The starting design is a nanobody with no well-defined position on its target, a DUF4258 domain-containing protein from Candidatus Daviesbacteria. All structures and effects on binding here are computational judgments from a structure prediction model, not measurements.

Target: MKIVFTDHLLTRLKQRKISRNIVKEIFNQSLENYWDNLRNRHIVIGEVLYQGKYRKVMVAYDIIEKRIEAVTIHPITETEIKHRLQSGRWNYEKSKRKES

Starting nanobody: QVQLVESGGGLVQPGRSLRLSCAASGYTYSFFLMAWYRQAPGKQRELVASIINNGYTYYADSVKGRFTISRDNGKNTVYLQMNSLKPEDTAVYYCNVNFLDYWGQGTQVTVSS

Modelled complex:
């Protein structure tokens, strides 16, 4: 399975001055994972260097057959995450398979 | 630097089962993606199965219903349960993690009478 970057993500990376390596680092960390009920997309969060400070940054992505399409990226605060969960926009994403 | 160690291969008769393991070390976080590939003599390496840390899986059509990929996030270990093995499953099996160009040495699986 490969990660590919959409044109929208590439535009957001330029606008927010985020290197492509940061996207890979966020996926590698996978600190928090959510489902976005509004956009019908997966959310992965990492803690990465952004504008001189470590902070949470989210990537929205789709799973299409044998690839991951990373769609957009932006920083996010704990308050924003809490709001998304409380409003029901985001749900915790669970593993389908239990490992004993 | 990430190190990958595959194990669990062997010589088995058709219809039997094997369970492959791959231990990944040298990385602090759980890997987002873990996958199994295989390469038969004279063929290109092909993706067999993959699993991401939220549990979503992919299987090649040739192994659907026979193989099951799983992972232990606490140990950075990925498994491949191979049931109903066929001679065409004969290959060296490799694990891979994330989207980096990391390969283990592989483990040989031979399915023969």
């Amino acid at each position: 399975m490969k990660i590919v970057f959409t044109d929208h993500l590439l535009t957001r990376l330029k606008q927010r001055k985020i290197s492509r390596n940061i996207v890979k680092e966020i996926f590698n960390q996978s600190l928090e994972n959510y489902w976005d009920n509004l956009r019908n997309r997966h959310i992965v969060i990492g803690e990465v260097l952004y504008q001189g400070k470590y902070r949470k940054v989210m990537v929205a992505y789709d799973i299409i057959e044998k690839r991951i399409e990373a769609v957009t990226i932006h920083p996010i605060t704990e308050t924003e995450i809490k709001h998304r969960l409380q409003s029901g926009r985001w749900n915790y994403e669970k593993s389908k398979r239990k490992e004993s | 630097q990430v190190q990958l160690v595959e194990s669990g291969g062997g010589l088995v008769q058709p219809g039997r089962s094997l369970r492959l393991s791959c231990a990944a070390s040298g990385y602090t976080y759980s890997f987002f993606l873990m996958a199994w590939y295989r390469q038969a003599p004279g063929k290109q390496r092909e993706l067999v199965a993959s699993i991401i840390n939220n549990g979503y899986t992919y299987y090649a059509d040739s192994v659907k219903g026979r193989f099951t990929i799983s992972r232990d996030n606490g140990k950075n270990t990925v498994y491949l349960q191979m049931n109903s093995l066929k001679p065409e499953d004969t290959a060296v099996y490799y694990c891979n993690v994330n989207f980096l160009d990391y390969w283990g040495q592989g483990t040989q699986v031979t399915v023969s009478s």

Numbering is sequential along each chain. Swaps are made in the nanobody, and each design is compared with the parent, the best so far.

What happens with Tyr29Phe in CDR1 plus Gly55Thr and Tyr56His in CDR2? None of these positions has a reliable contact.

Prediction: Binding is reduced. The design remains unplaced, so contacts offer no explanation.

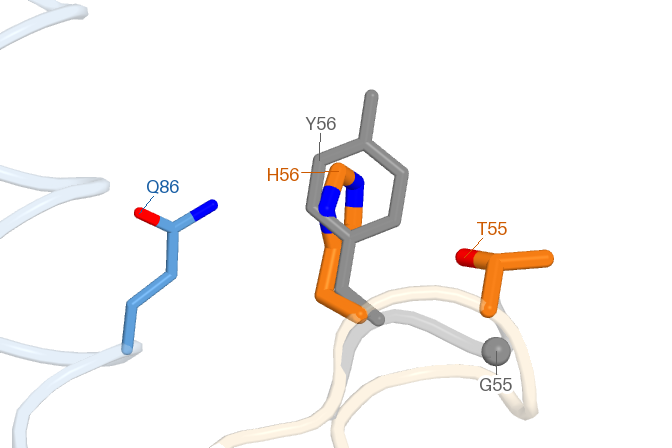
Gly55Thr and Tyr56His with target Gln86; old side chains are gray, new ones orange and target residues blue. Dashes in these pictures mark polar contacts in a single prediction; the text follows the consensus of the predictions, so the two can differ.

How does Tyr58Leu fare, at a CDR2 position with no established partner?

Prediction: Binding is essentially unchanged. The pose stays uncertain, and the parent is retained.

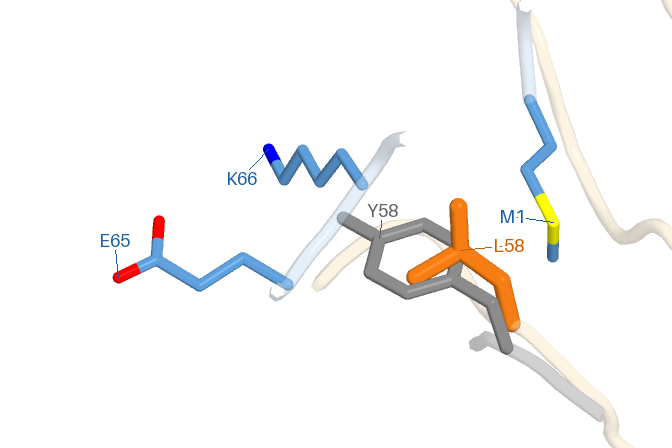
Tyr58Leu with target Met1, Glu65 and Lys66.

What about a positive charge there, Tyr58Lys?

Prediction: This design scores below the parent, still without a settled pose. The position may tolerate a hydrophobic side chain better than a charged one.

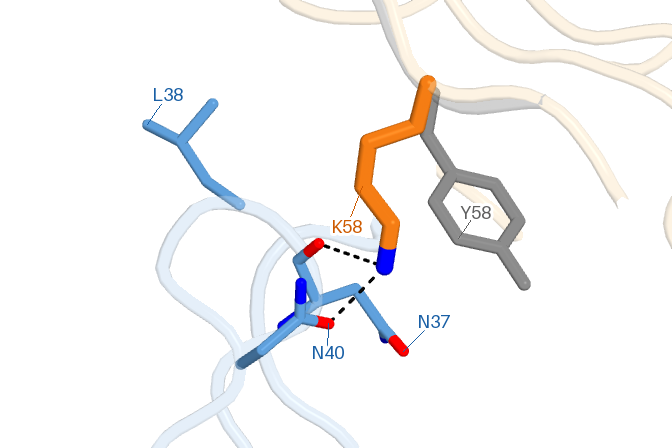
Tyr58Lys with target Asn37, Leu38 and Asn40.

What does Ile52Tyr do? This CDR2 isoleucine has no dependable contact.

Prediction: Affinity decreases. No clear pose emerges to show why.

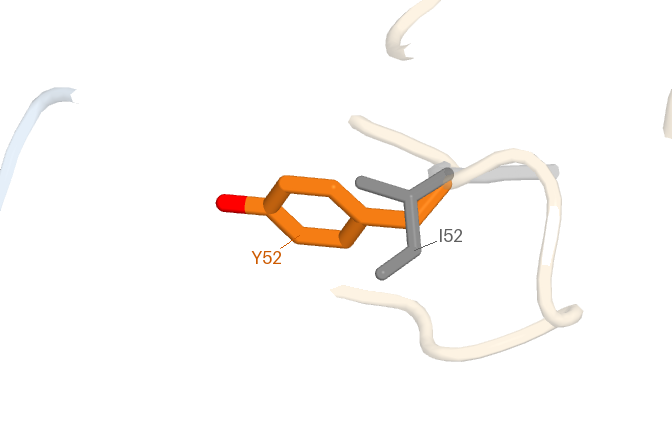
Ile52Tyr, with no target residue close enough to draw.

And Ile52Leu, at the same position?

Prediction: Binding is improved, and this becomes the parent. The nanobody now has a defined pose, with Leu52 against target Ile63. Leucine's shape probably suits this hydrophobic spot better than a beta-branched isoleucine or a bulky tyrosine.

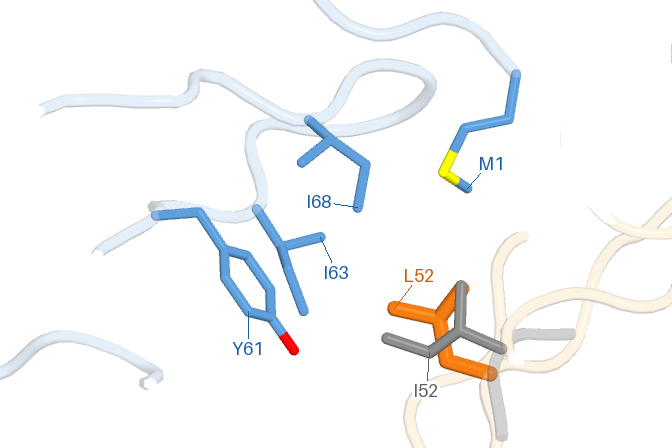
Ile52Leu with target Met1, Tyr61, Ile63 and Ile68.

What follows from Ser50Tyr and Asn53Leu in CDR2? Ser50 grazes target Met1, and Asn53 hydrogen-bonds to target Ser30.

Prediction: The design is expected to be a much weaker binder, and its pose becomes uncertain. Leucine's side chain cannot hydrogen-bond, and tyrosine may crowd Met1; either could be responsible.

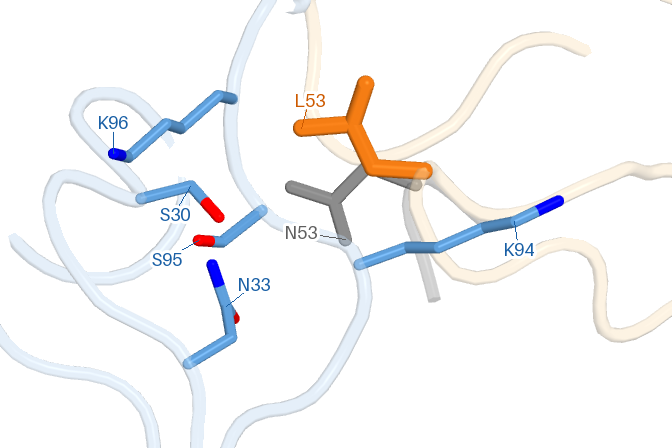
Asn53Leu with target Ser30, Asn33 and Lys94.

How do Thr28Asn, Ser30Asn and Tyr56Lys fare together? In CDR1, Thr28 has no regular partner and Ser30 brushes target Lys96. Tyr56 rests on target Ile63 and hydrogen-bonds to the backbone of target Glu65.

Prediction: Binding is sharply reduced, with no reliable placement. Losing both roles of Tyr56 is a plausible cause, though that swap is not isolated.

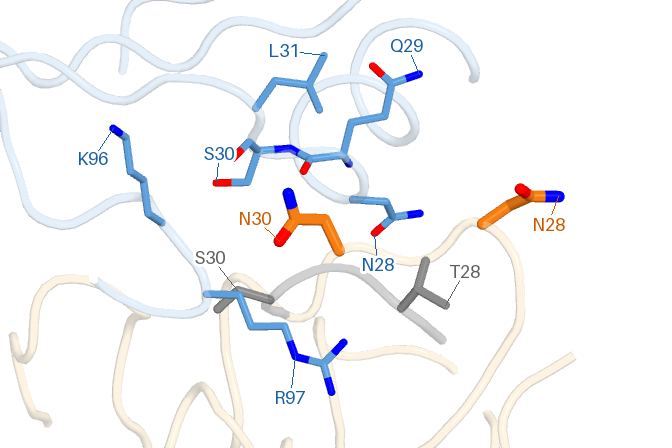
Thr28Asn and Ser30Asn with target Asn28, Gln29 and Lys96.

What about Asn53Thr with Leu100Gln? Asn53 bonds to target Ser30, while Leu100 in CDR3 makes no lasting contact.

Prediction: The pair diminishes binding and unsettles the pose. Threonine may be too short to replace asparagine's hydrogen bond, but Gln100 could also contribute.

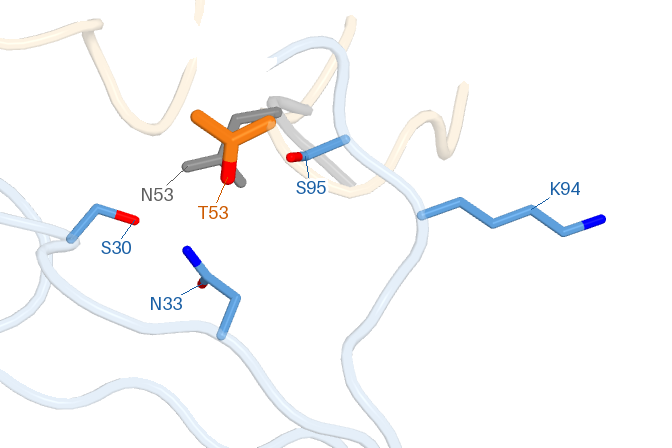
Asn53Thr with target Ser30, Asn33 and Lys94.

What does Asn53Asp do alone, at the position that bonds to target Ser30?

Prediction: Affinity decreases steeply, and the pose is no longer clear. Aspartate has nearly the same shape but is charged and lacks the amide's hydrogen-bond donor. The site seems to need a neutral amide, consistent with the leucine and threonine designs.

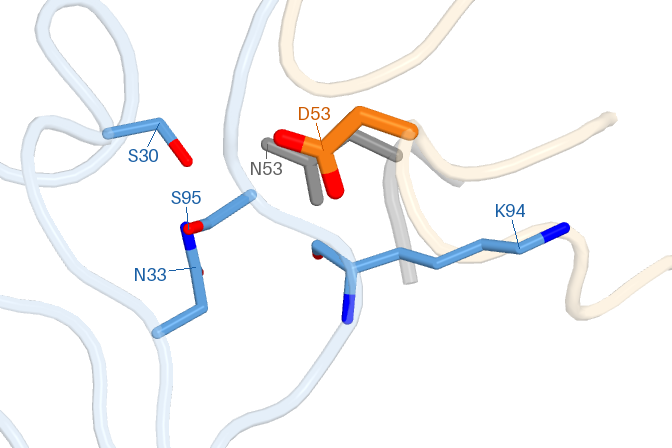
Asn53Asp with target Ser30, Asn33 and Lys94.

What comes of Ser30Lys, Phe99Tyr and Leu100Asp? Ser30 skims target Lys96, Phe99 in CDR3 lies against target Lys2 and Ile3, and Leu100 has no steady partner.

Prediction: This design scores far below the parent and loses its defined position. A lysine near Lys96 or a hydroxyl near Ile3 might be unfavorable, but the three effects cannot be separated.

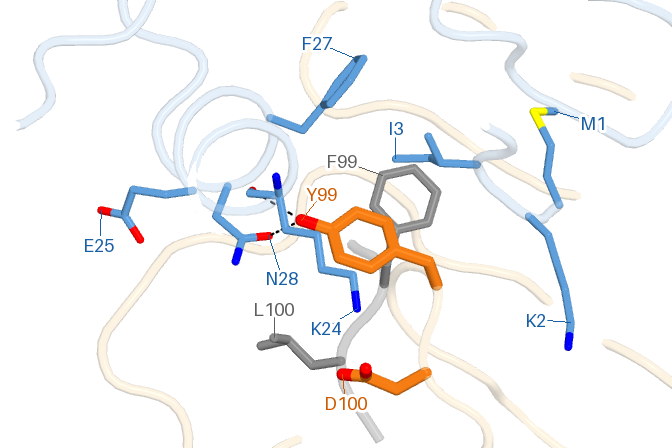
Phe99Tyr and Leu100Asp with target Lys2, Ile3 and Lys24.

How does Asn54His fare in CDR2, where the asparagine leans on target Glu93?

Prediction: Affinity increases, and the swap is carried forward. His54 keeps the Glu93 contact and hydrogen-bonds to target Tyr61, while nanobody Tyr29 gains contact with target Gln29. The ring probably reaches a partner that asparagine could not.

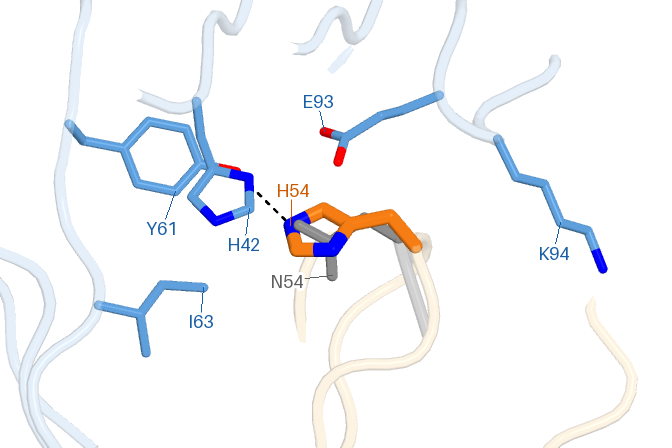
Asn54His with target His42, Tyr61 and Glu93.

What is the effect of Leu33Asp? This CDR1 leucine sits against target Met1.

Prediction: A far weaker binder is expected, with no dependable pose. A short, charged side chain is probably a poor partner for the hydrophobic methionine.

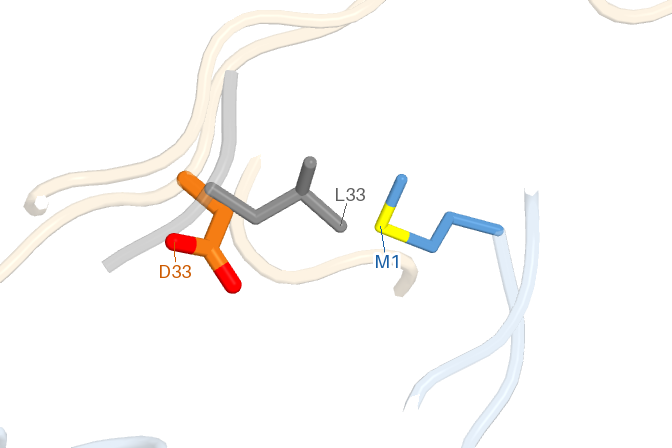
Leu33Asp with target Met1.

What about Ser30Ile, Leu33Met and Thr57Ile? Ser30 lightly touches target Gln29 and Lys96, Leu33 contacts target Met1, and Thr57 in CDR2 has no regular contact.

Prediction: The combination boosts binding, and all three swaps are kept. Ile30 grazes target Arg97, Ile57 stays unengaged, and Met33 keeps the Met1 contact, now joined by nanobody Phe99. Better packing around Met1 may explain the gain, though no single swap can be credited.

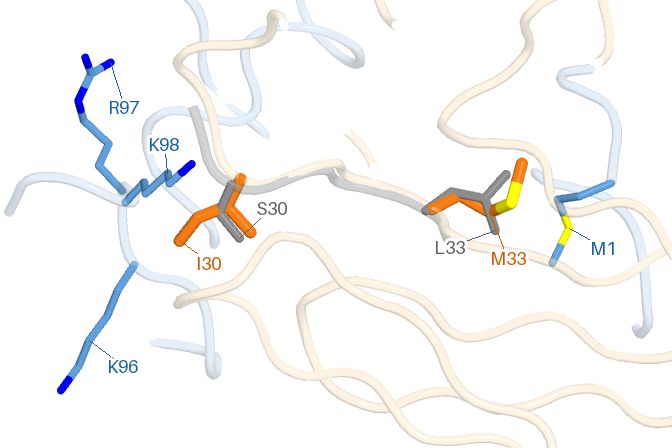
Ser30Ile and Leu33Met with target Met1, Lys96 and Arg97.

What does Phe31Pro do, at a CDR1 position without a consistent target contact?

Prediction: It scores above the parent and replaces it. Pro31 has no steady partner either, and nanobody Tyr27 loses a hydrogen bond to the backbone of target Asn28. Contacts do not explain the gain; proline may stiffen the loop in a useful shape.

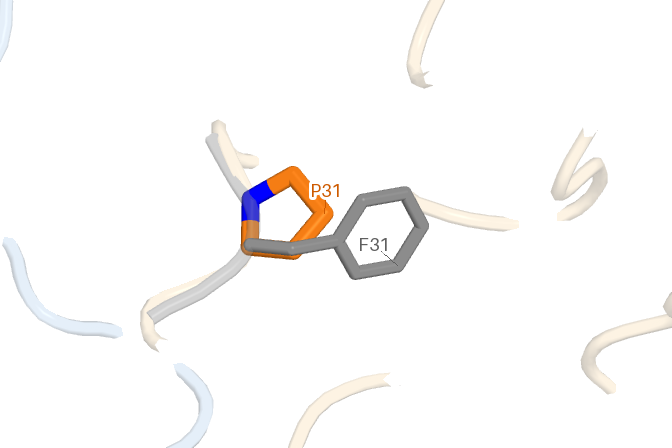
Phe31Pro, with no target residue close enough to draw.

How do Asn98Gly and Leu100Gly fare in CDR3? Asn98 presses against and hydrogen-bonds to target Asn28, while Leu100 has no lasting contact.

Prediction: Binding is improved, and both glycines stay. The Gly98 backbone hydrogen-bonds to target Lys24, which also forms a salt bridge with nanobody Asp101; Gly100 remains unengaged. His54 gains a backbone-to-backbone hydrogen bond with target Lys96, while Ile30 leaves Arg97. The glycines may let the loop settle differently against the helix bearing Lys24.

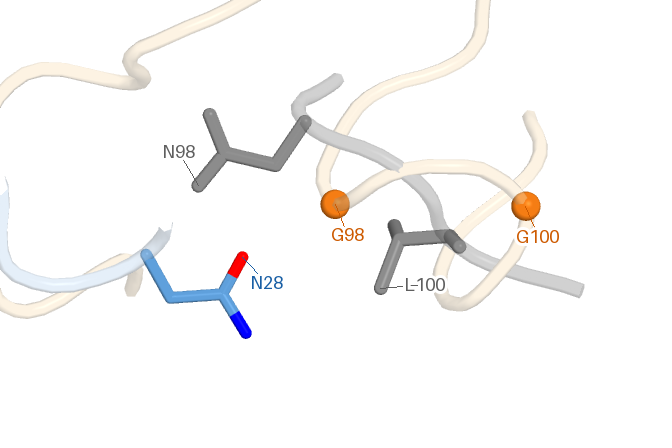
Asn98Gly and Leu100Gly with target Asn28.

What happens with Tyr27Leu and Phe99Ile? Tyr27 in CDR1 just reaches target Asn28, and Phe99 nestles against target Met1, Ile3 and Ile68.

Prediction: The design is expected to be a stronger binder, and both swaps are kept. Leu27 has no steady contact, but Ile99 meets target Ile3, Lys24, Phe27 and Asn28, and Met33 gains Ile3. The Gly98 and Asp101 links to Lys24 disappear, as does the His54 bond to Lys96. Snugger hydrophobic packing may outweigh those losses, though neither swap is tested alone.

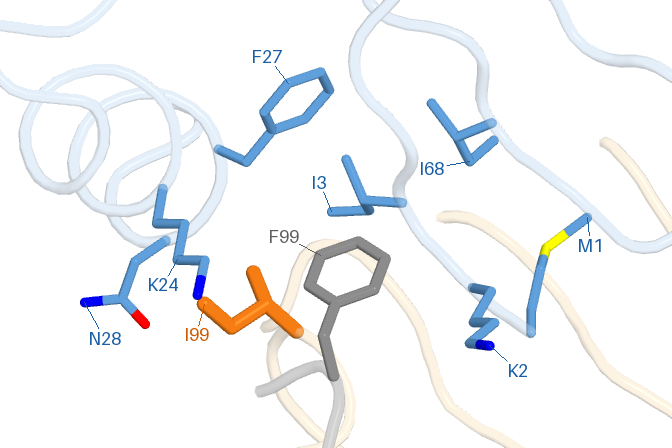
Phe99Ile with target Ile3, Lys24, Phe27 and Asn28.

That design is the best overall, with a confidently modelled interface and predicted binding far above the start.

Final nanobody: QVQLVESGGGLVQPGRSLRLSCAASGLTYIPFMMAWYRQAPGKQRELVASILNHGYIYYADSVKGRFTISRDNGKNTVYLQMNSLKPEDTAVYYCNVGIGDYWGQGTQVTVSS

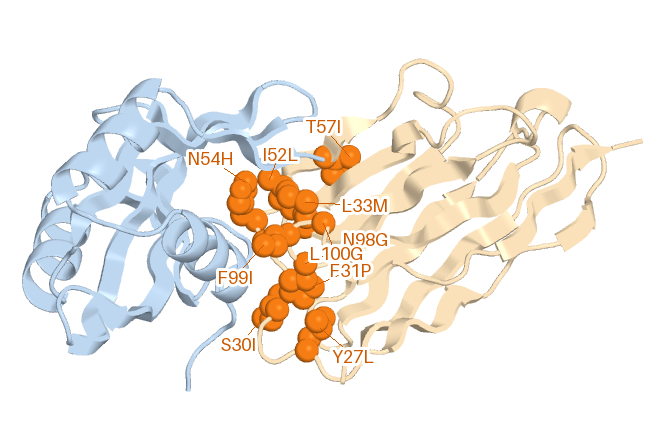
The final complex, with the target pale blue, the nanobody pale orange and side chains that differ from the start as orange spheres.

The predictions favor hydrophobic cover for target Met1, Ile3, Phe27, Ile63 and Ile68. On the nanobody, aromatic Phe32 and aliphatic Met33, Leu52 and Ile99 provide much of it, with Ser50 also against Met1. Tyr56 adds a ring against Met1 and Ile63 and a hydrogen bond to the Glu65 backbone.

The favored polar contacts are a neutral amide at 53 for target Ser30, a histidine at 54 for target Tyr61, and framework Tyr37 for the Met1 backbone. Nanobody Tyr29 lies along target Asn28, Gln29 and Leu31, Tyr58 against Glu65 and Lys66, and framework Leu47 against Lys66. Proline at 31 and paired glycines at 98 and 100 are also favored, perhaps for loop shape.

The predictions argue against aspartate at 33 or 53 and, in the unplaced starting design, tyrosine at 52 or lysine at 58. Other replacements of Asn53, and those of Tyr56, also look risky, although they appear only in combinations.